A nanobody against a bacterial heavy metal-responsive regulator

The starting design is a nanobody that rests its three CDR loops and part of its framework on a largely helical surface of a bacterial heavy metal-responsive transcriptional regulator. All structures here are computed, as is every verdict on whether a mutation strengthens binding, weakens it or leaves it alone; nothing is measured.

Target sequence: MSEMKIGQLAKASGVKTDTVRYYETLKLIEPAGRTRSGYRVYDEAAVDRITFIRRSKSLGFKLSEITSLLELQTSQTASCEDMLLRTKAKIKEAEENIQYLKRMRNALESLAADCPGGAQPLTECPILDYLAASTIEMNNK

Starting nanobody, numbered sequentially rather than by an antibody scheme: QVQLQESGGGLVQAGGSLRLSCAASGNIDSNDAMGWYRQAPGKEREFVAAILSARYLVYADSVKGRFTISRDNAKNTVYLQMNSLKPEDTAVYYCASIENPYWGQGTQVTVSS

The predicted pose of the binder on its target:
């Protein structure tokens, strides 16, 4: 196993040095040892841990959820079902986000459909009228 | 919008105890990683403690064994129990969301000798 200083670890893990320090402060990684001059050194275990965190974050897991996944990884009683349950919960969250984004897209499409486009002055723009509408004006209906 | 309100600071003699509270409002998930930082006059803000999950608690070496972080999800509140206080613990203590740092206004803790 090659020993690495913090800059080499950051490069091998595809993160910034500040990210490595952040994870070390939170005890999510630990150095493997120190050089004779006192610099921290890391090994492949740190690369694996940062990679695990990166992959989990790319799937939408929050840091608190990632610590739960790490506990399962070292559990003597955990099974693939434990991982599946957490994955299914994240799938549900992703579906809710998709539905939210679909509603947003539909609203934008409706606004675009109302706009005549072209050289029309902004004073006659339905999109701007909607976005700029005053709360006071809406209350006077 | 996330709003964090710290409380529980004050003046205490060395060896004493204080309990800080951080009430969170707005869109804070009960699973969000939360923590405490502190800043003494003329120094950089430094990490104190974090609760990353119900079972993953992190402490700076300078406070380990003396401070305890906890959370009450029903009240959306994070606590910092500070025991065996020392003058070097004197600082403004800030509550923060760890991954998306929203900060409270801070609460002053002053430890006299």
């Amino acid at each position: 196993m090659s020993e690495m200083k913090i800059g080499q670890l950051a490069k091998a893990s595809g993160v910034k040095t500040d990210t490595v320090r952040y994870y070390e402060t939170l005890k999510l990684i630990e150095p493997a040892g120190r050089t004779r001059s006192g610099y921290r050194v890391y090994d492949e275990a740190a690369v694996d841990r940062i990679t695990f965190i990166r992959r989990s974050k790319s799937l939408g897991f929050k840091l608190s959820e990632i610590t739960s996944l790490l506990e399962l990884q070292t559990s003597q009683t955990a099974s693939c079902e434990d991982m599946l349950l957490r994955t299914k919960a994240k799938i549900k969250e992703a579906e809710e986000n998709i539905q939210y984004l679909k509603r947003m897209r539909n609203a934008l499409e409706s606004l675009a459909a109302d706009c005549p486009g072209g050289a029309q002055p902004l004073t006659e723009c339905p999109i701007l009228d909607y976005l700029a509408a005053s709360t006071i004006e809406m209350n006077n209906k | 919008q996330v709003q964090l309100q710290e409380s529980g600071g004050g003046l205490v003699q060395a060896g004493g105890s204080l309990r800080l509270s951080c009430a969170a409002s707005g869109n804070i998930d009960s699973n969000d990683a939360m923590g405490w930082y502190r800043q003494a006059p003329g120094k950089e803000r430094e990490f104190v403690a974090a609760i990353l999950s119900a079972r993953y608690l992190v402490y700076a070496d300078s406070v380990k064994g003396r401070f305890t972080i906890s959370r009450d999800n029903a009240k959306n509140t994070v606590y910092l129990q500070m025991n065996s206080l020392k003058p070097e613990d004197t600082a403004v203590y800030y509550c923060a969301s760890i991954e998306n740092p929203y900060w409270g206004q801070g609460t002053q803790v002053t430890v006299s000798s």

The nanobody's F47, L52, Y56, V58 and I98 cover a mostly nonpolar patch formed by the target's Y22, T25, L26, L28 and T67. Around it, nanobody carboxylates meet target lysines: D29 and D32 pair with K62, D61 with K27, and E99 with K57. This design is the first reference, the running best from which each mutant is made and against which it is compared.

The mutation E99->R reverses the charge of a CDR3 glutamate that pairs with the target's K57, lies against K62 and L63, and hydrogen-bonds to the L63 backbone. Computed binding goes down sharply, and no reliable pose is found. An arginine here would face lysines, probably turning attraction into repulsion.

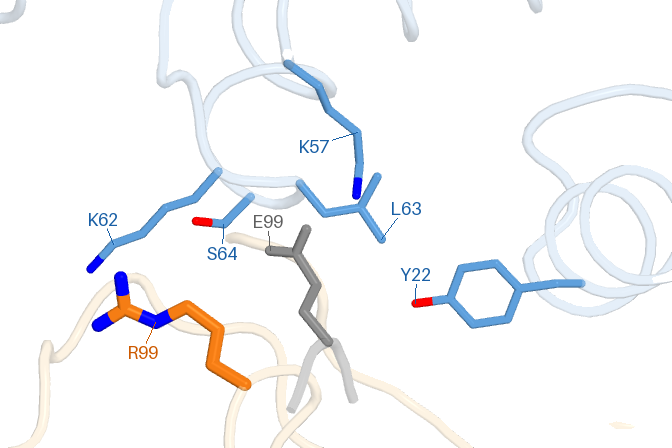
E99->R overlaid on the reference pose near the target's K57, K62 and L63, with the old side chain gray, the new one orange and target residues blue. Dashes in these pictures mark polar contacts in a single prediction; a bond that most other predictions lack is treated as absent in the text.

In CDR2, Y56->V replaces a tyrosine that hydrogen-bonds to the target's K27 backbone and leans on L28 and T67. The mutant comes out far behind in the prediction, without a convincing placement. Valine is short and has no side-chain donor, so it probably can neither fill the space nor satisfy the backbone.

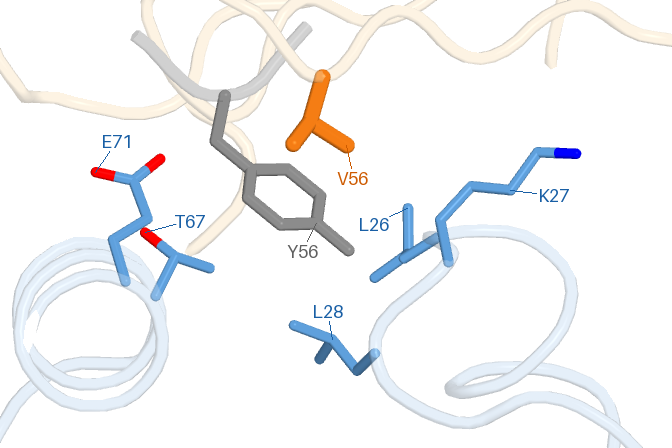
Y56->V beside the target's L26, K27, L28 and T67.

S53->A + V58->W alters two CDR2 residues. The serine touches the target's S64 and hydrogen-bonds to T67, while the valine sits against L26 and K27. Computed binding drops steeply and the pose becomes uncertain. The missing hydroxyl, crowding by the large indole, or both could be responsible.

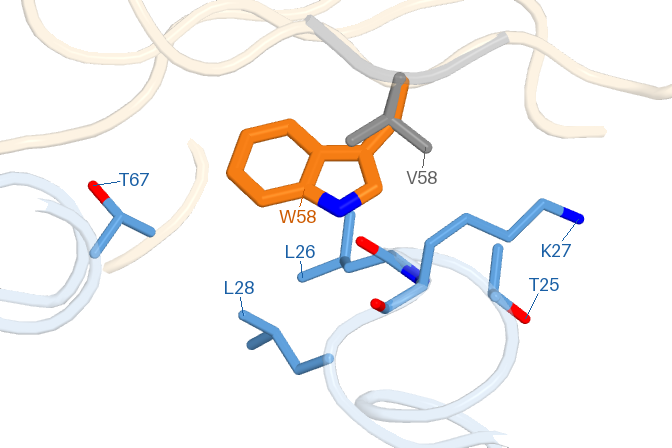
V58->W overlaid on the reference pose near the target's L26 and K27.

Y56->S + E99->D shortens both the tyrosine at the target's K27 backbone and the glutamate paired with K57. This mutant comes out behind in the prediction. S56 only grazes T67 and E71. D99 stays against K62 and L63 and hydrogen-bonds to S64 and the L63 backbone, but no longer reaches K57. Elsewhere, the nanobody's S53 switches from T67 to E71, and I98 leaves Y22. The new hydrogen bonds apparently do not repay the lost ring and salt bridge, whose separate costs are unknown.

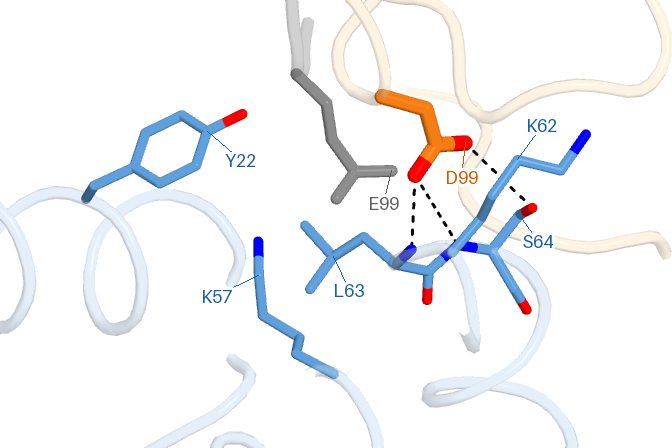
E99->D with the target's K57, K62, L63 and S64.

S53->T + A54->P changes the serine bonded to the target's T67 and the adjacent alanine, which has no lasting target contact. Computed binding goes up, and the mutant becomes the reference. T53 packs against T67 and S68 and hydrogen-bonds to E71, while P54 stays clear of the target. The nanobody's Y56 adds a bond to the L26 backbone, although D61 loses its salt bridge to K27. Threonine offers a methyl for packing alongside its hydroxyl, and proline may stiffen CDR2; either could account for the gain.

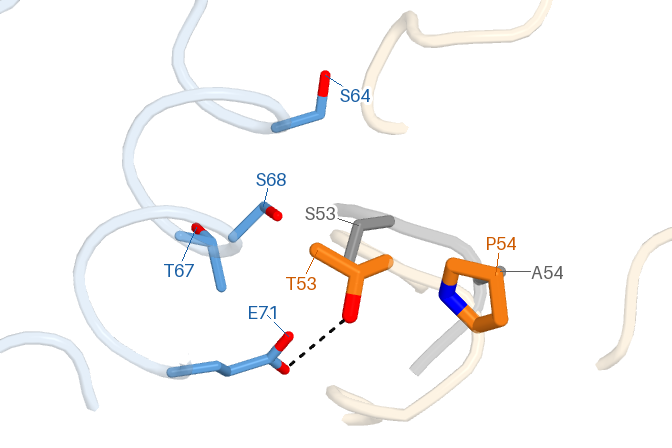
S53->T + A54->P near the target's S64, T67, S68 and E71.

In CDR1, N31->L replaces an asparagine whose backbone hydrogen-bonds to the target's S64. The prediction puts this mutant ahead, and it is the new reference. L31 itself makes no persistent contact. Instead, the nanobody's D29 and D32 give up their salt bridges to K62, and D32 settles against that lysine while bonding to the backbone of L63 and S64. The benefit seems indirect, with the loop shifting so that its aspartate can accept hydrogen bonds from the target's main chain.

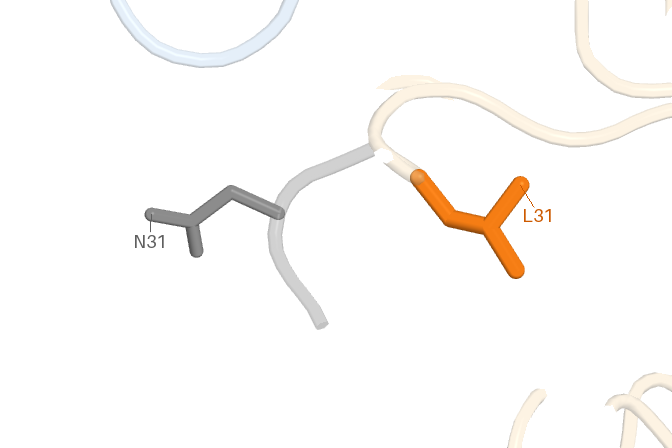
N31->L with the earlier nanobody overlaid on the new pose and no target residue near enough to draw.

L52->D + R55->F acts on a CDR2 leucine nestled against the target's L28, L63 and T67, and on an arginine that just brushes E71. Computed binding falls a long way, and no dependable pose emerges. A carboxylate among leucines is the likelier culprit, since it would shed water without finding a partner, but this pair cannot separate the two mutations.

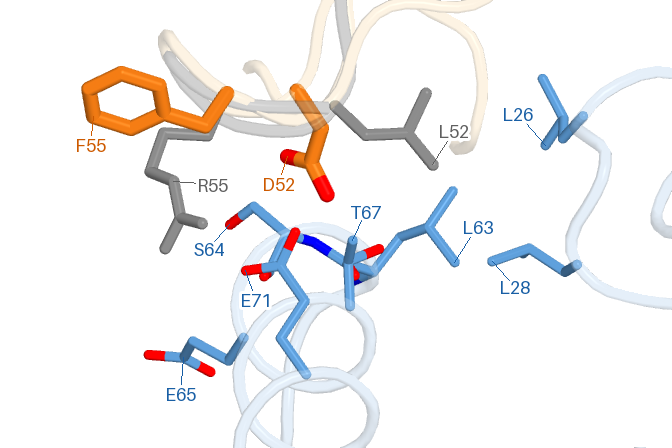
L52->D + R55->F overlaid on the reference pose near the target's L28, L63, T67 and E71.

Y56->M + V58->I replaces the tyrosine, now bonded to the target's L26 and K27 backbone and resting on T67, and enlarges the valine that touches L26. The mutant lands far behind in the prediction, with its position unresolved. Methionine is flexible and cannot donate the tyrosine's hydrogen bond, which may explain the loss, though isoleucine's extra bulk could also contribute.

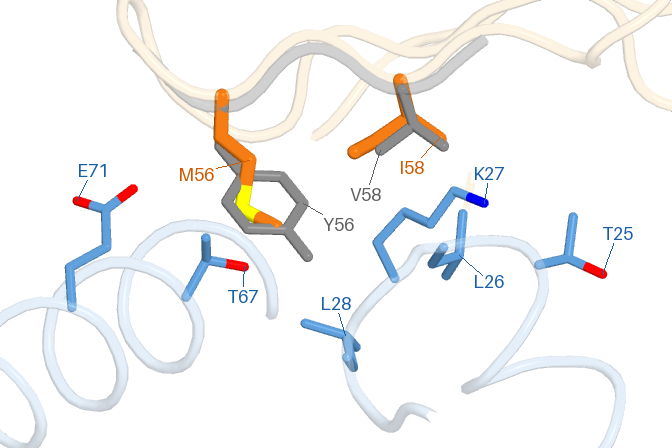
Y56->M + V58->I beside the target's L26, K27 and T67.

With L52->Q + Y56->I, the mutations fall on the leucine against the target's L28 and L63 and the tyrosine at the L26 and K27 backbone. Computed binding goes down heavily, leaving no trustworthy pose. The pair plausibly puts polarity in the wrong places, with an amide among nonpolar side chains and a hydrocarbon facing backbone carbonyls.

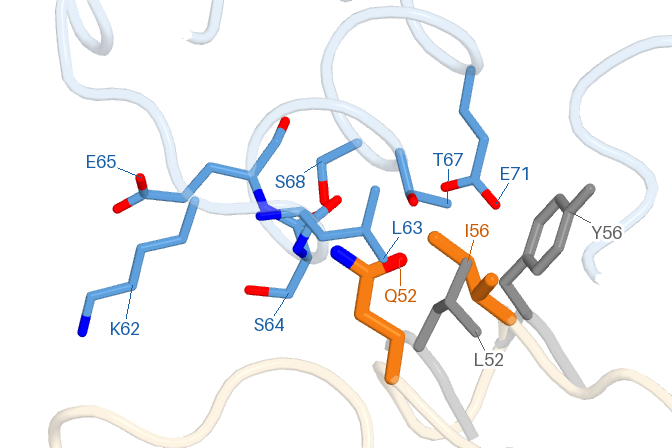
L52->Q + Y56->I overlaid on the reference pose, with target residues including L63, S64, T67 and E71.

A50->G + Y56->L trims a CDR2 alanine in faint contact with the target's L26 and exchanges the same backbone-bonded tyrosine. The mutant trails far behind in the prediction and cannot be placed with confidence. Glycine may loosen the strand, but the result also fits the earlier mutants in suggesting that hydrophobicity alone is insufficient at position 56.

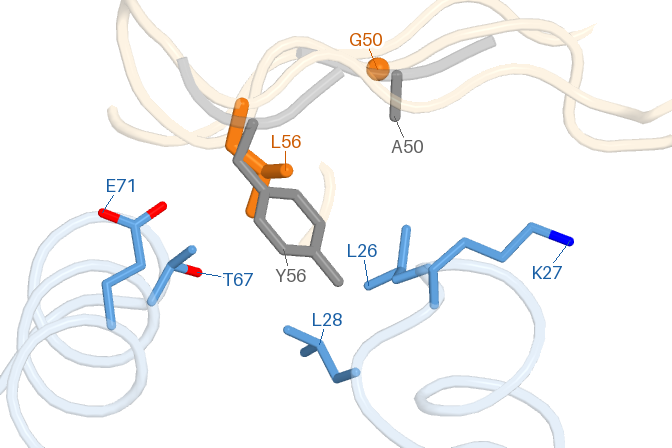
A50->G + Y56->L near the target's L26, K27 and T67.

L31->N + R55->G restores the original asparagine in place of a leucine with no stable contact, and removes the arginine side chain at the fringe of the target's E71. Computed binding goes down by a wide margin. CDR1 reverts: N31 bonds to S64, D29 and D32 pair with K62, and D32 loses its hold on the L63 and S64 backbone. G55 remains marginally near E71. This supports the idea that residue 31 steers its neighbor, although a more flexible CDR2 may add to the loss.

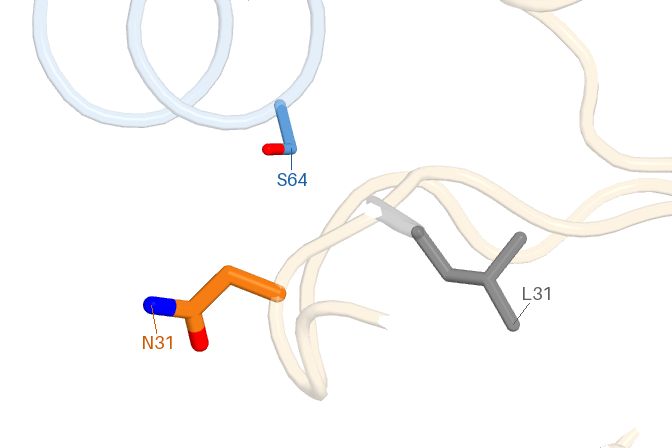
L31->N near the target's S64, with the reference nanobody overlaid on the new pose.

L52->D, on its own, puts a charge in place of the leucine touching the target's L28, L63 and T67. It comes out far behind in the prediction, with no credible pose. The aspartate is therefore enough to produce the kind of loss seen when it accompanied R55->F, most likely because this nonpolar hollow cannot accommodate a buried charge.

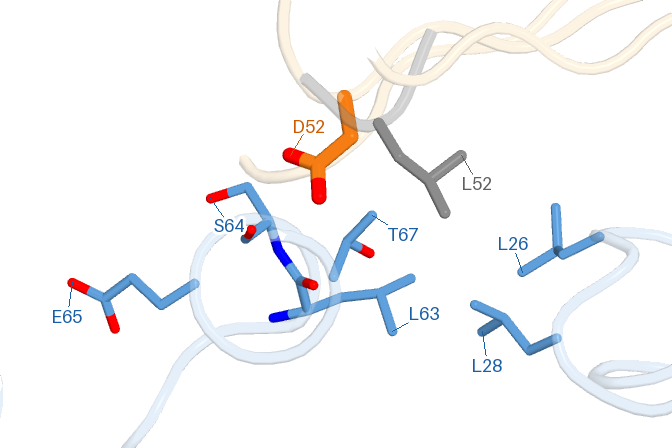
L52->D overlaid on the reference pose among the target's L26, L28, L63 and T67.

R55->Y + Y59->W involves two peripheral CDR2 residues, the arginine skimming the target's E71 and a tyrosine with no regular target contact. Computed binding declines steeply. Neither new ring engages the target consistently, and the contacts do not explain so large a loss.

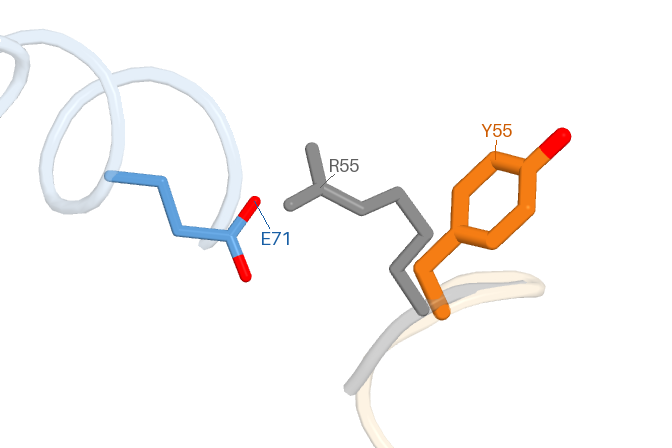
R55->Y near the target's E71.

Y56->H + I98->L changes the tyrosine bonded to the target's L26 and K27 backbone, together with a CDR3 isoleucine lying on Y22 and L26. The mutant comes out ahead in the prediction and takes over as the reference. H56 keeps the bond to the L26 backbone and packs against K27 and T67. L98 stays on L26, and its backbone hydrogen-bonds to Y22. Like tyrosine, and unlike the other replacements at 56, histidine combines a flat ring with a donor, which probably explains why it fits. The gain itself cannot be assigned to either mutation.

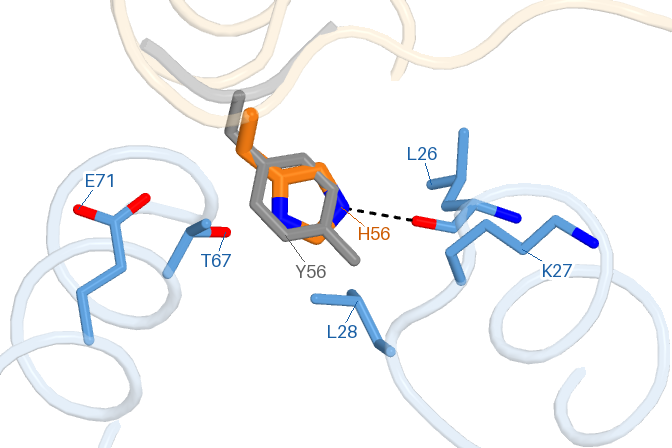
Y56->H beside the target's L26, K27 and T67.

L31->V + R55->A shrinks a leucine that lightly touches the target's K62 and an arginine that, in this reference, forms a salt bridge with E71. Computed binding is essentially unchanged, and the reference stays. V31 has no sustained contact and A55 scarcely reaches E71. Unless the two effects cancel, the salt bridge contributes little, and another aliphatic residue can serve at 31.

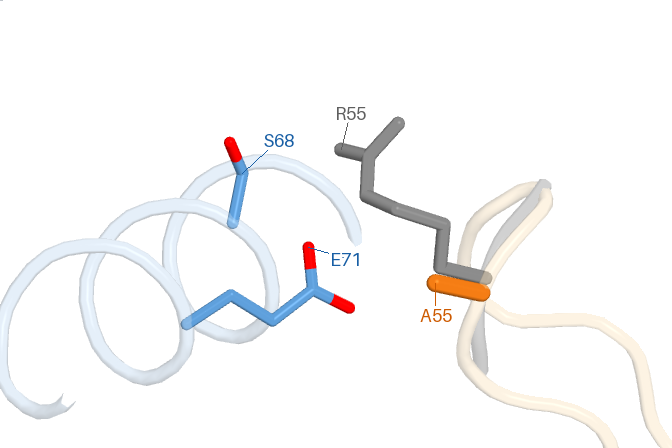
R55->A with the target's S68 and E71.

D32->S + T53->S places serines at two contact points. The aspartate lies against the target's K62 and bonds to S64 and the L63 and S64 backbone; the threonine packs against S64 and T67 and bonds to E71. The prediction leaves this mutant far behind. S32 hardly meets S64, and S53 keeps the E71 bond but not the packing. The nanobody's L52 also loses L63, while E99 moves from Y22 toward K62. Losing the aspartate's hydrogen bonds is a plausible cause, though the missing methyl may share the blame.

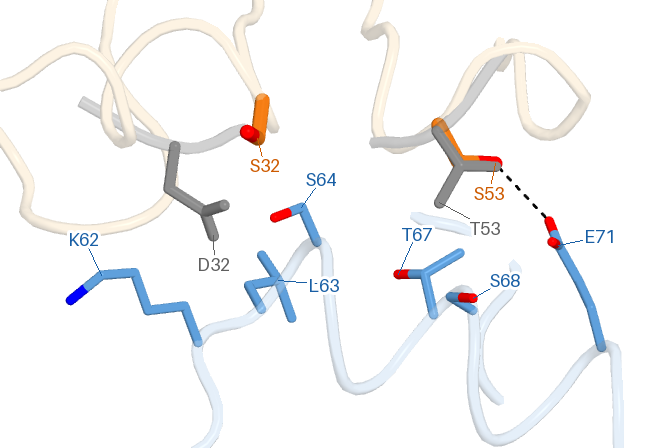
D32->S + T53->S near the target's K62, L63, S64, T67 and E71.

D32->W alone exchanges that aspartate at the target's L63 and S64 backbone for a large ring. Computed binding goes down drastically, and no well-defined pose remains. Tryptophan cannot accept hydrogen bonds as a carboxylate does, and it is probably too bulky for the site.

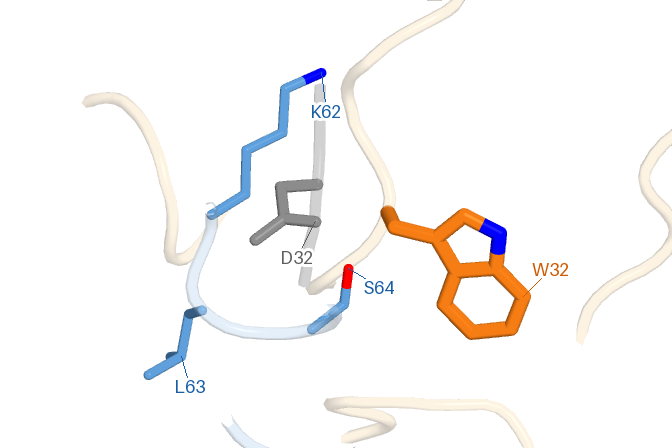
D32->W overlaid on the reference pose at the target's K62, L63 and S64.

The best design overall carries N31->L + S53->T + A54->P + Y56->H + I98->L. It comes out far ahead of the start in the prediction, with a confidently modelled interface.

Final nanobody: QVQLQESGGGLVQAGGSLRLSCAASGNIDSLDAMGWYRQAPGKEREFVAAILTPRHLVYADSVKGRFTISRDNAKNTVYLQMNSLKPEDTAVYYCASLENPYWGQGTQVTVSS

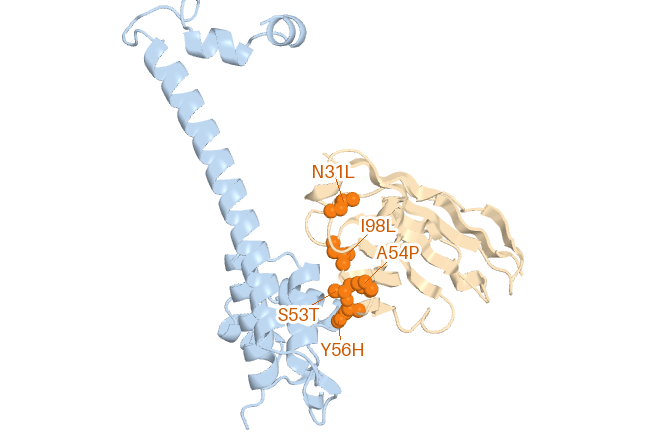
The final complex, with the target pale blue, the nanobody pale orange and side chains that differ from the start as orange spheres.

For this target, the predictions favor a nonpolar center bordered by well-placed polar groups. The nanobody's L52 fills the hollow among the target's L26, L28, L63 and T67, while F47, V58 and L98 help cover L26. Position 56 suits a ring that can donate a hydrogen bond to the target's backbone, either tyrosine or histidine. Aspartate at 32 engages the L63 and S64 backbone, apparently helped by an aliphatic residue at 31, and glutamate at 99 has the charge and length to reach K57. Threonine at 53, tested together with proline at 54, packs against T67 and bonds to E71.

The predictions disfavor a buried charge at 52, a positive charge at 99, aliphatic residues at 56 and tryptophan at 32. Serine at 32 or 56, and larger residues at 58, also fare poorly, though only in paired mutants. Salt bridges to the target's K27, K62 and E71 seem expendable, since each can be given up in a mutant whose computed binding holds or rises.